Designing a Helical Minibinder Against a Hemerythrin-Like Protein

The target is a hemerythrin-like domain-containing protein from unclassified Betaproteobacteria, and the sequence used here may be one domain of it.

Target sequence: MELQRQISRKLYEEHVHVIDLLGRFGRALDRLRTGPPAADDAAWRVLLEQLGTALEYEITRHFDLEETQLFPRLHARGEGDLAELLFEDHEVIREVTRPLLALVARAQAGILDDAGWRSLKASGLELVERLSAHAEKEQGALVPLVDEMLDEATDQEIWTQYCN

Starting binder, 70 residues: LLEFLERVYDASQERVKEYVKDPEGKEVKLLNKMFEHLKKMAEEGDPSNLEDFRELLAIAMRFLRRIINQ

This is the structural model for those sequences.
């Protein structure tokens, strides 16, 4: 894809990354039966670490960038309905993410019981669906619009703040 | 490729009119933005973009299915 702005390419790349991670997480959750993975499942431990980092840090930064720098500019341009729809997604994803992160932390500490594993699977699959769908909306509609609406100077300013 | 996209767009709009309660709503506006981008890609005609075009079209079709099933 030939995107002209640095921040547009960064958003695109972050969406690709999170969609891939969520795909792997969703497939791992589908393989869970009624109990936790084996204690020596290194692939599962790595996946939970990647998920925790993505949800606690990467997604938080991504949403904050959009909400503070991009959505106000969408409103100014007459694209406020798009900004509102995406912001509503952000709020729902935050509410799903909060209890899931607590379950992931307990899973990583080895203190999650069988009911906790069932909750992790249910909340995890909900997050996979909601966050993947949201990232796809942004990939298809937001990224091209951001690439069109930002001039080079504004793009550079946003890029410098985001990547520093 | 543009003729194909036009047929897909027309069929998508028929399904919006038939199944979506608010055809002037925010979700239909978002779908239409996806098709605007796809149209620009098709008009450029660069064959190296074909995989990207197919991926974005798949995104648009998954989104259409979601809003129809609300």
């Amino acid at each position: 894809m030939e995107l002209q702005r640095q921040i547009s390419r960064k958003l695109y790349e972050e969406h690709v990354h999170v969609i891939d991670l969520l795909g792997r997480f969703g497939r791992a959750l589908d393989r869970l039966r009624t109990g936790p993975p084996a204690a020596d499942d290194a692939a599962w431990r790595v996946l939970l670490e990647q998920l925790g980092t993505a949800l606690e840090y990467e997604i938080t930064r991504h949403f904050d960038l959009e909400e503070t720098q991009l959505f106000p500019r969408l409103h100014a341009r007459g694209e406020g309905d798009l900004a509102e729809l995406l912001f509503e997604d952000h709020e729902v994803i935050r509410e799903v993410t909060r209890p899931l992160l607590a379950l992931v932390a307990r899973a990583q500490a080895g203190i999650l019981d069988d009911a906790g594993w069932r909750s992790l699977k249910a909340s995890g699959l909900e997050l996979v669906e909601r966050l993947s769908a949201h990232a796809e909306k942004e990939q298809g509609a937001l990224v091209p619009l951001v690439d069109e609406m930002l001039d080079e100077a504004t793009d550079q300013e946003i890029w410098t703040q985001y990547c520093n | 490729l543009l003729e194909f996209l036009e047929r897909v767009y027309d069929a998508s709009q028929e399904r919006v009119k038939e199944y979506v309660k608010d055809p002037e709503g925010k979700e239909v506006k978002l779908l239409n933005k996806m098709f605007e981008h796809l149209k620009k890609m098709a008009e450029e005609g660069d064959p190296s973009n074909l995989e990207d075009f197919r991926e974005l079209l798949a995104i648009a079709m998954r989104f259409l299915r979601r809003i129809i099933n609300q």

The site is mostly helical. It includes the target's Tyr12, an acidic stretch from Glu79 to Glu88 containing Leu82 and Leu85, and a second stretch from Glu129 to Glu148, with Met1 and Glu2 in a nearby loop. The binder presents its second and third helices to this surface.

All structures and binding outcomes here come from computation, not experiment. Each variant is made from, and compared with, the best design so far, called the incumbent. Substitutions are always in the binder.

Variant 1. Changing isoleucine 59 to histidine, in helix 3, is predicted to weaken binding greatly. Ile59 rests against the target's Glu136 and Gln139, whereas the variant cannot be placed reliably. A polar ring may be a poor substitute for a compact hydrocarbon against the stems of those side chains.

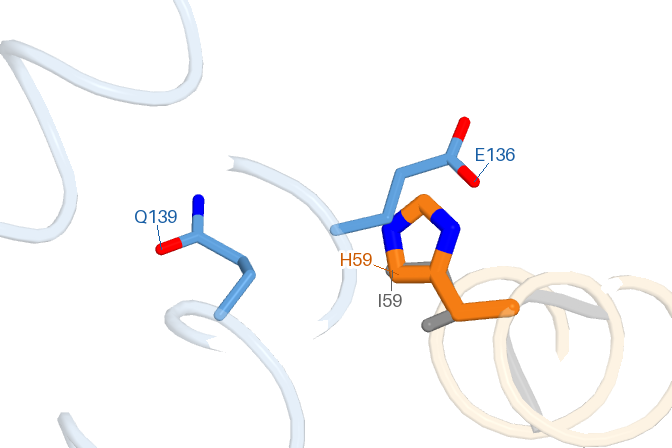
Isoleucine 59 to histidine beside the target's Glu136 and Gln139, with the old side chain gray, the new one orange and target residues blue. Here and below, any dashes link polar atoms that lie close in one sampled model; the description keeps to bonds found in a majority of the models.

Variant 2. With arginine 62 changed to glutamine, also in helix 3, the design ranks far worse. Arg62 forms a salt bridge with the target's Glu136, which the shorter, neutral glutamine only grazes. Binder Leu56 gains a contact with the target's Gly140, but this apparently cannot make up for the lost charge pair.

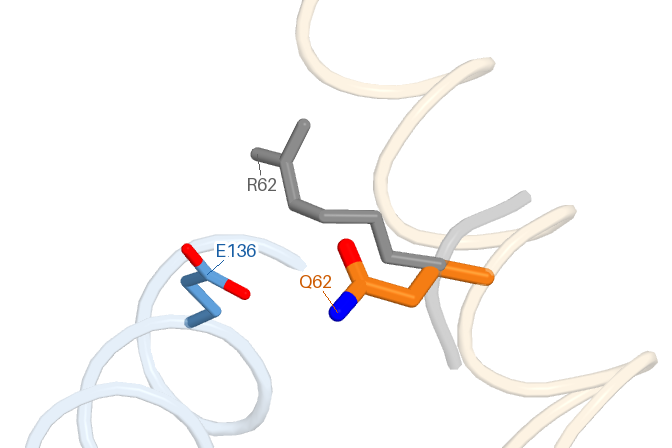
Arginine 62 to glutamine, with the target's Glu136.

Variant 3. Histidine 37 to methionine, in helix 2, is predicted to diminish binding sharply. Both side chains touch the target's Pro144, and Leu56 again reaches Gly140. However, binder Leu30 loses the target's Ala141, Met34 loses Gly140, and Lys40 loses its salt bridge to Glu148. The cost seems to be spread along the helix.

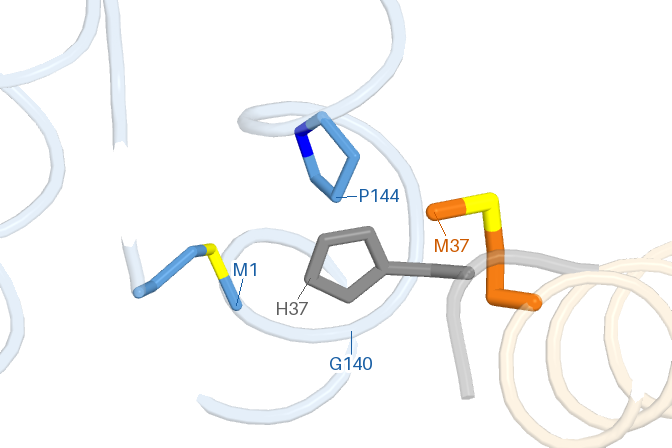
Histidine 37 to methionine, with the target's Met1, Gly140 and Pro144.

Variant 4. Leucine 30 to glutamate and histidine 37 to phenylalanine, both in helix 2, together rank far worse. Leu30 ordinarily nestles among the target's Leu82, Leu85, Lys137 and Ala141. The binder now sits differently, and neither new residue keeps a stable hold on the target. A carboxylate plausibly suits that largely nonpolar patch badly, although the pair does not separate the two effects.

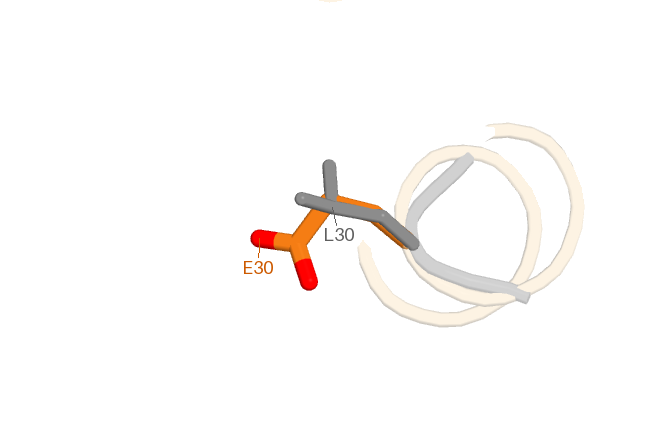
Leucine 30 to glutamate, with no target residue near enough to draw.

Variant 5. Lysine 26 to phenylalanine in helix 2, with aspartate 52 to glutamate in helix 3, is predicted to weaken binding severely. Lys26 lies against the target's Asp81 and Leu85 and pairs with Glu84 and Glu88, while Asp52 hydrogen-bonds to the backbone of Met1. In the altered binding mode, Phe26 meets Ala83, Glu84 and Phe87, and Glu52 meets Gln161. Either substitution could be responsible for the move.

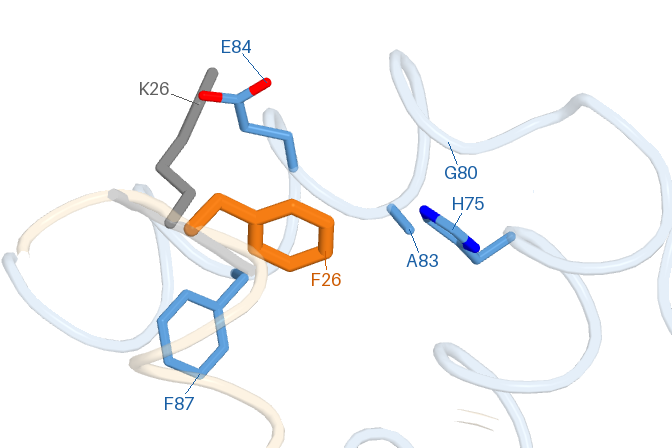
Lysine 26 to phenylalanine, with the target's Ala83, Glu84 and Phe87.

Variant 6. Substituting proline for lysine 33, in helix 2, ranks far worse. Lys33 makes a salt bridge with the target's Glu79, and with proline no dependable complex emerges. Proline removes the charge and lacks the amide hydrogen needed for helical hydrogen bonding, so the helix itself may suffer.

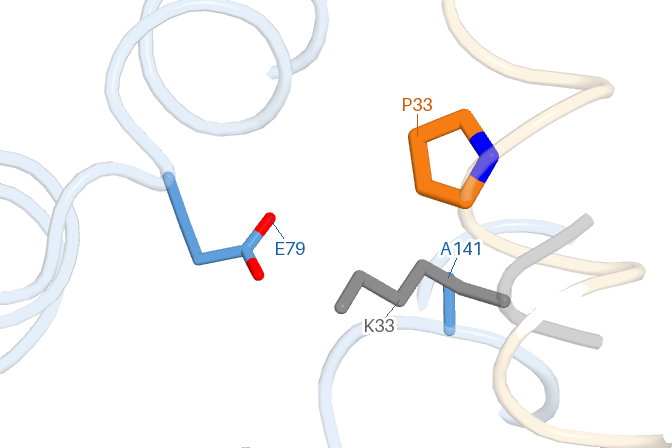
Lysine 33 to proline, with the target's Glu79 and Ala141.

Variant 7. Lysine 26 to asparagine, combined with aspartate 52 to methionine, leaves predicted binding about the same. Asn26 retains only the contact with the target's Asp81. Met52 trades the backbone hydrogen bond for contacts with Leu3 and Tyr12, and binder Leu56 leaves Met1. New nonpolar packing may offset the lost salt bridges, or those bridges may contribute little. The starting design remains the incumbent.

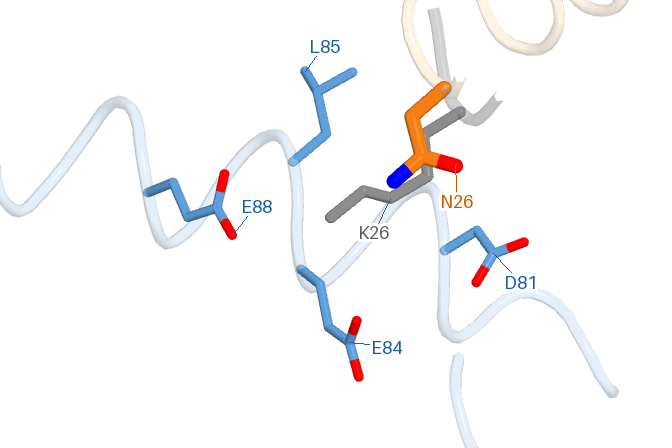
Lysine 26 to asparagine, with the target's Asp81, Glu84, Leu85 and Glu88.

Variant 8. Arginine 62 to tyrosine is predicted to diminish binding greatly. The binder's position becomes uncertain, and an uncharged tyrosine cannot reproduce the salt bridge to the target's Glu136. Together with variant 2, this suggests that hydrogen-bonding ability alone is insufficient here.

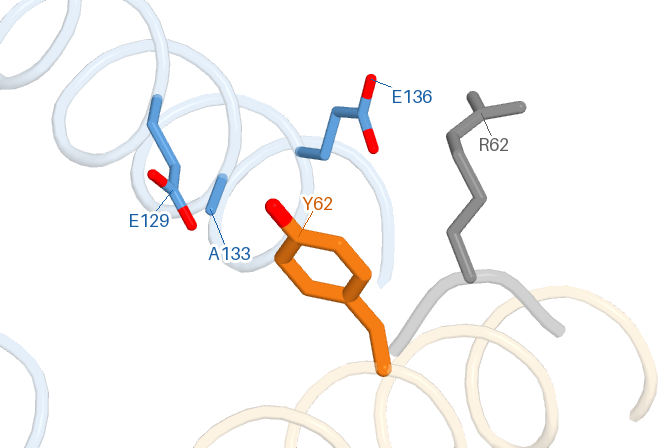
Arginine 62 to tyrosine, with the target's Glu129, Ala133 and Glu136.

Variant 9. When glutamate 27 becomes aspartate, in helix 2, the design ranks far worse. Glu27 leans on the target's Leu85, and the variant has no trustworthy placement. Aspartate keeps the charge but is one methylene shorter and less favorable in helices. Both differences may matter, though this modest contact hardly explains so large a drop.

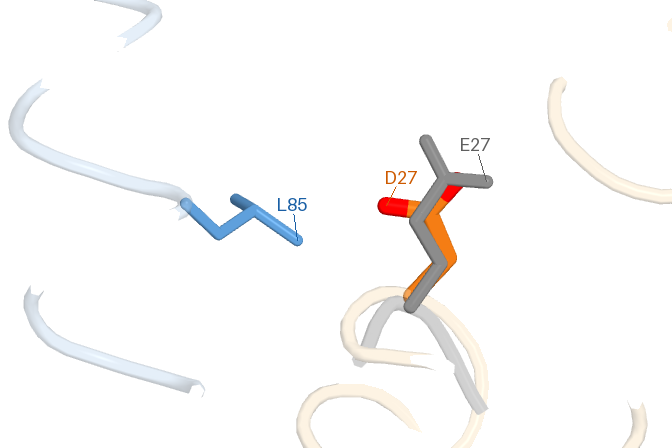
Glutamate 27 to aspartate, with the target's Leu85.

Variant 10. Isoleucine 59 to tyrosine is predicted to weaken binding drastically. No reliable arrangement replaces the one in which Ile59 touches the target's Glu136 and Gln139. With histidine faring similarly, the likely inference is that this space accommodates a branched aliphatic group better than a ring.

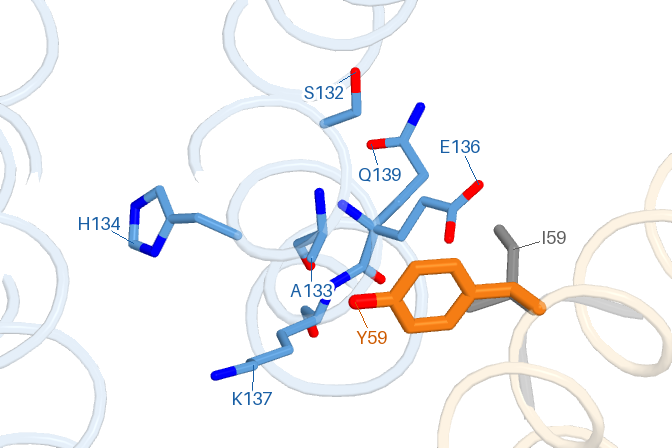
Isoleucine 59 to tyrosine, with the target's Ala133, Glu136, Lys137 and Gln139.

Variant 11. Histidine 37 to methionine, now with leucine 56 to asparagine in helix 3, ranks level with the incumbent. Met37 keeps the contact with the target's Pro144, while Asn56 gives up Met1 and just brushes Gln139. Since Met37 alone ranks far worse, Asn56 appears to compensate, although its own contacts do not show how. The pair is not carried forward.

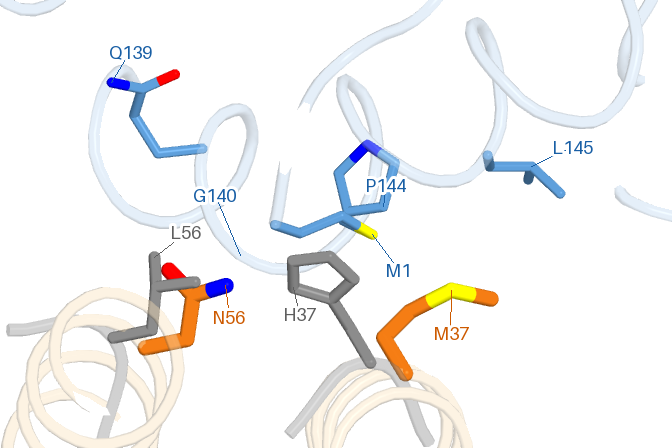
Histidine 37 to methionine and leucine 56 to asparagine, with the target's Met1, Gln139, Gly140 and Pro144.

Variant 12. Lysine 17 to arginine in helix 1, with asparagine 49 to glutamate in helix 3, is predicted to strengthen binding. Neither original residue engages the target consistently, nor does Arg17, and Glu49 lies near the like charge of the target's Glu2. The contacts therefore do not explain the gain, which might arise within the binder, since both new residues favor helices. Neither can be credited alone, and both enter the new incumbent.

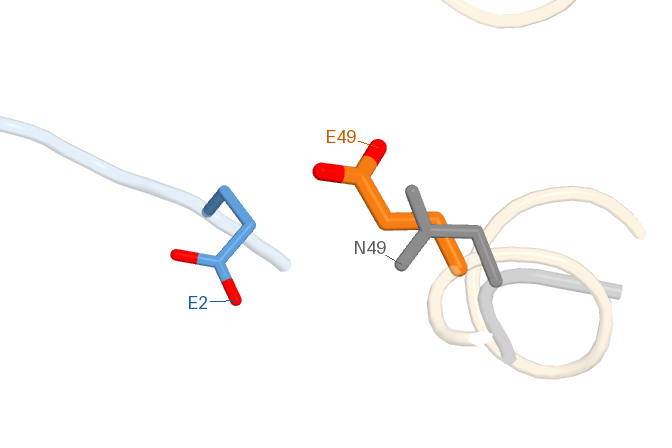
Asparagine 49 to glutamate, with the target's Glu2.

Variant 13. Arginine 65 to glutamine, in helix 3, makes little difference to predicted binding and is not kept. Neither side chain has a lasting contact with the target. The same exchange is costly at position 62, which suggests that an arginine's value depends on having a partner.

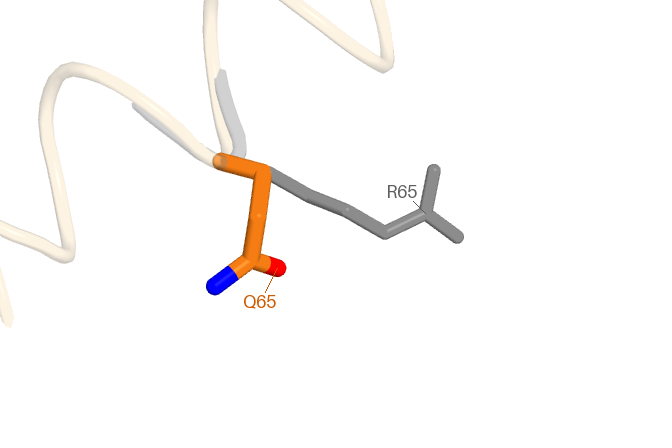
Arginine 65 to glutamine, with no target residue in drawing range.

Variant 14. Glutamate 27 to valine, together with arginine 62 to histidine, ranks far worse. The original residues contact the target's Leu85 and Glu136 respectively, and the variant cannot be positioned with confidence. Valine is a poor helix former, and histidine is short and mostly neutral, so either could contribute.

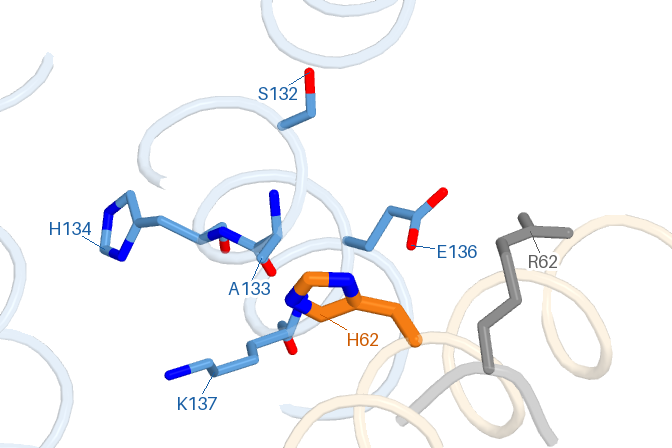
Arginine 62 to histidine, with the target's Ala133, Glu136 and Lys137.

Variant 15. Leucine 56 to methionine, paired with arginine 62 to glutamine, is predicted to diminish binding substantially. Met56 keeps the target's Met1 and adds Gly140, but Gln62 again scarcely reaches Glu136. Given variant 2, the missing salt bridge is the probable cause, and the extra packing does not rescue it.

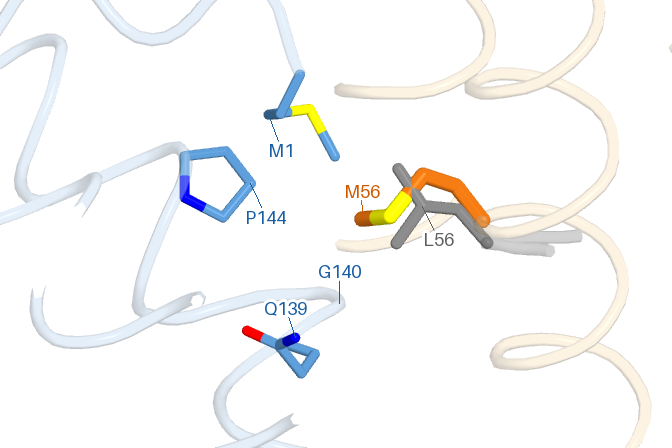
Leucine 56 to methionine, with the target's Met1, Gln139, Gly140 and Pro144.

Variant 16. Replacing lysine 40 with histidine, in helix 2, is predicted to weaken binding. The salt bridge to the target's Glu148 disappears, and His40 finds no regular partner. Binder Met34 also loses the target's Lys137, while Leu56 gains Gly140. Lysine's reach and charge seem useful at this edge of the site.

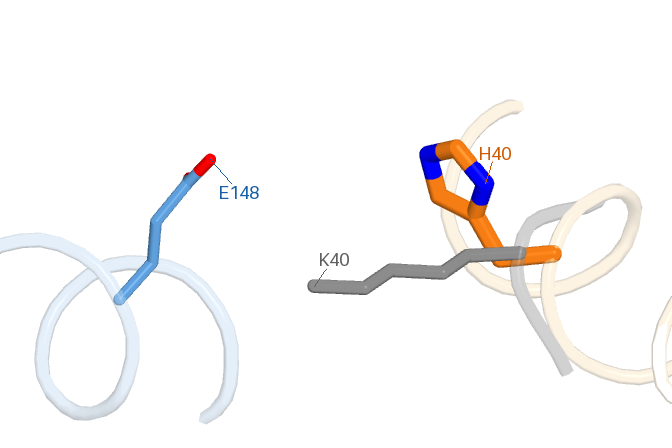
Lysine 40 to histidine, with the target's Glu148.

Variant 17. Glutamate 27 to aspartate plus arginine 62 to proline ranks far worse. No credible complex takes the place of the one with contacts to the target's Leu85 and Glu136. Asp27 is already costly alone, and proline both removes a charge and probably distorts helix 3.

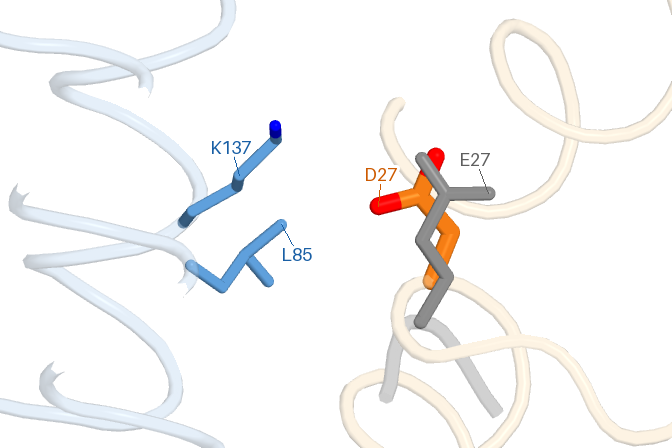
Glutamate 27 to aspartate, with the target's Leu85 and Lys137.

Variant 18. With lysine 33 changed to tyrosine, the design ranks worse. Tyr33 hydrogen-bonds to the target's Glu79 and lies against both it and Leu82, but the salt bridge is gone, and binder Met34 loses Lys137. A charge pair appears to serve this position better than a neutral hydrogen bond with added packing.

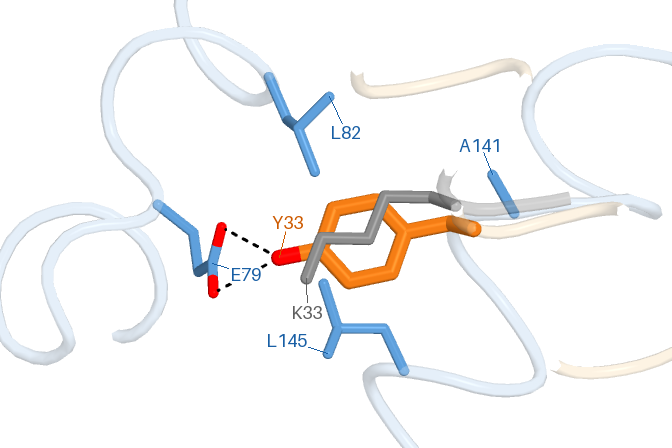
Lysine 33 to tyrosine, with the target's Glu79, Leu82, Ala141 and Leu145.

Variant 19. Histidine 37 to phenylalanine, this time alone, is predicted to boost binding. Where histidine touches only the target's Pro144, phenylalanine reaches Met1, Pro144 and Leu145, and binder Leu56 gains Gly140. A rigid, nonpolar ring plausibly covers this hydrophobic patch better than polar histidine or flexible methionine. The result also points to Glu30 as the likely liability in variant 4. Phe37 is kept.

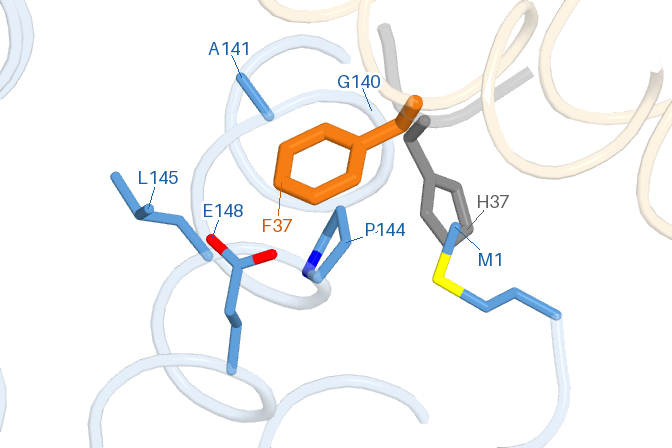
Histidine 37 to phenylalanine, with the target's Met1, Pro144 and Leu145.

The best design overall is variant 19, which carries Arg17, Phe37 and Glu49. It ranks better than the starting binder, and its interface is predicted with confidence.

Final sequence: LLEFLERVYDASQERVREYVKDPEGKEVKLLNKMFEFLKKMAEEGDPSELEDFRELLAIAMRFLRRIINQ

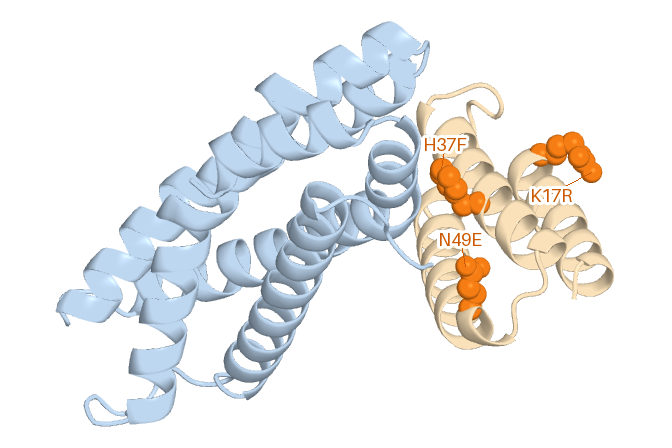
The final complex, with the target pale blue, the binder pale orange and the side chains that differ from the start shown as orange spheres.

The predictions favor a nonpolar center bordered by positive charges. In the center, they favor binder Leu30 against the target's Leu82 and Leu85, compact Ile59 against Glu136, and an aromatic Phe37 over Met1, Pro144 and Leu145. Around it, they favor long, basic side chains: Arg62 for Glu136 above all, then Lys33 for Glu79 and Lys40 for Glu148. Binder Lys29, Met34, Phe63 and Arg66 also contact the target, but their importance is untested. Arg65 is replaceable, and positions 26, 52 and 56 tolerate some paired substitutions.

The changes to avoid, on these predictions, are neutral replacements at 33, 40 and 62, rings at 59, shortening Glu27, methionine alone at 37, proline within the contacting helices, and probably a negative charge at 30.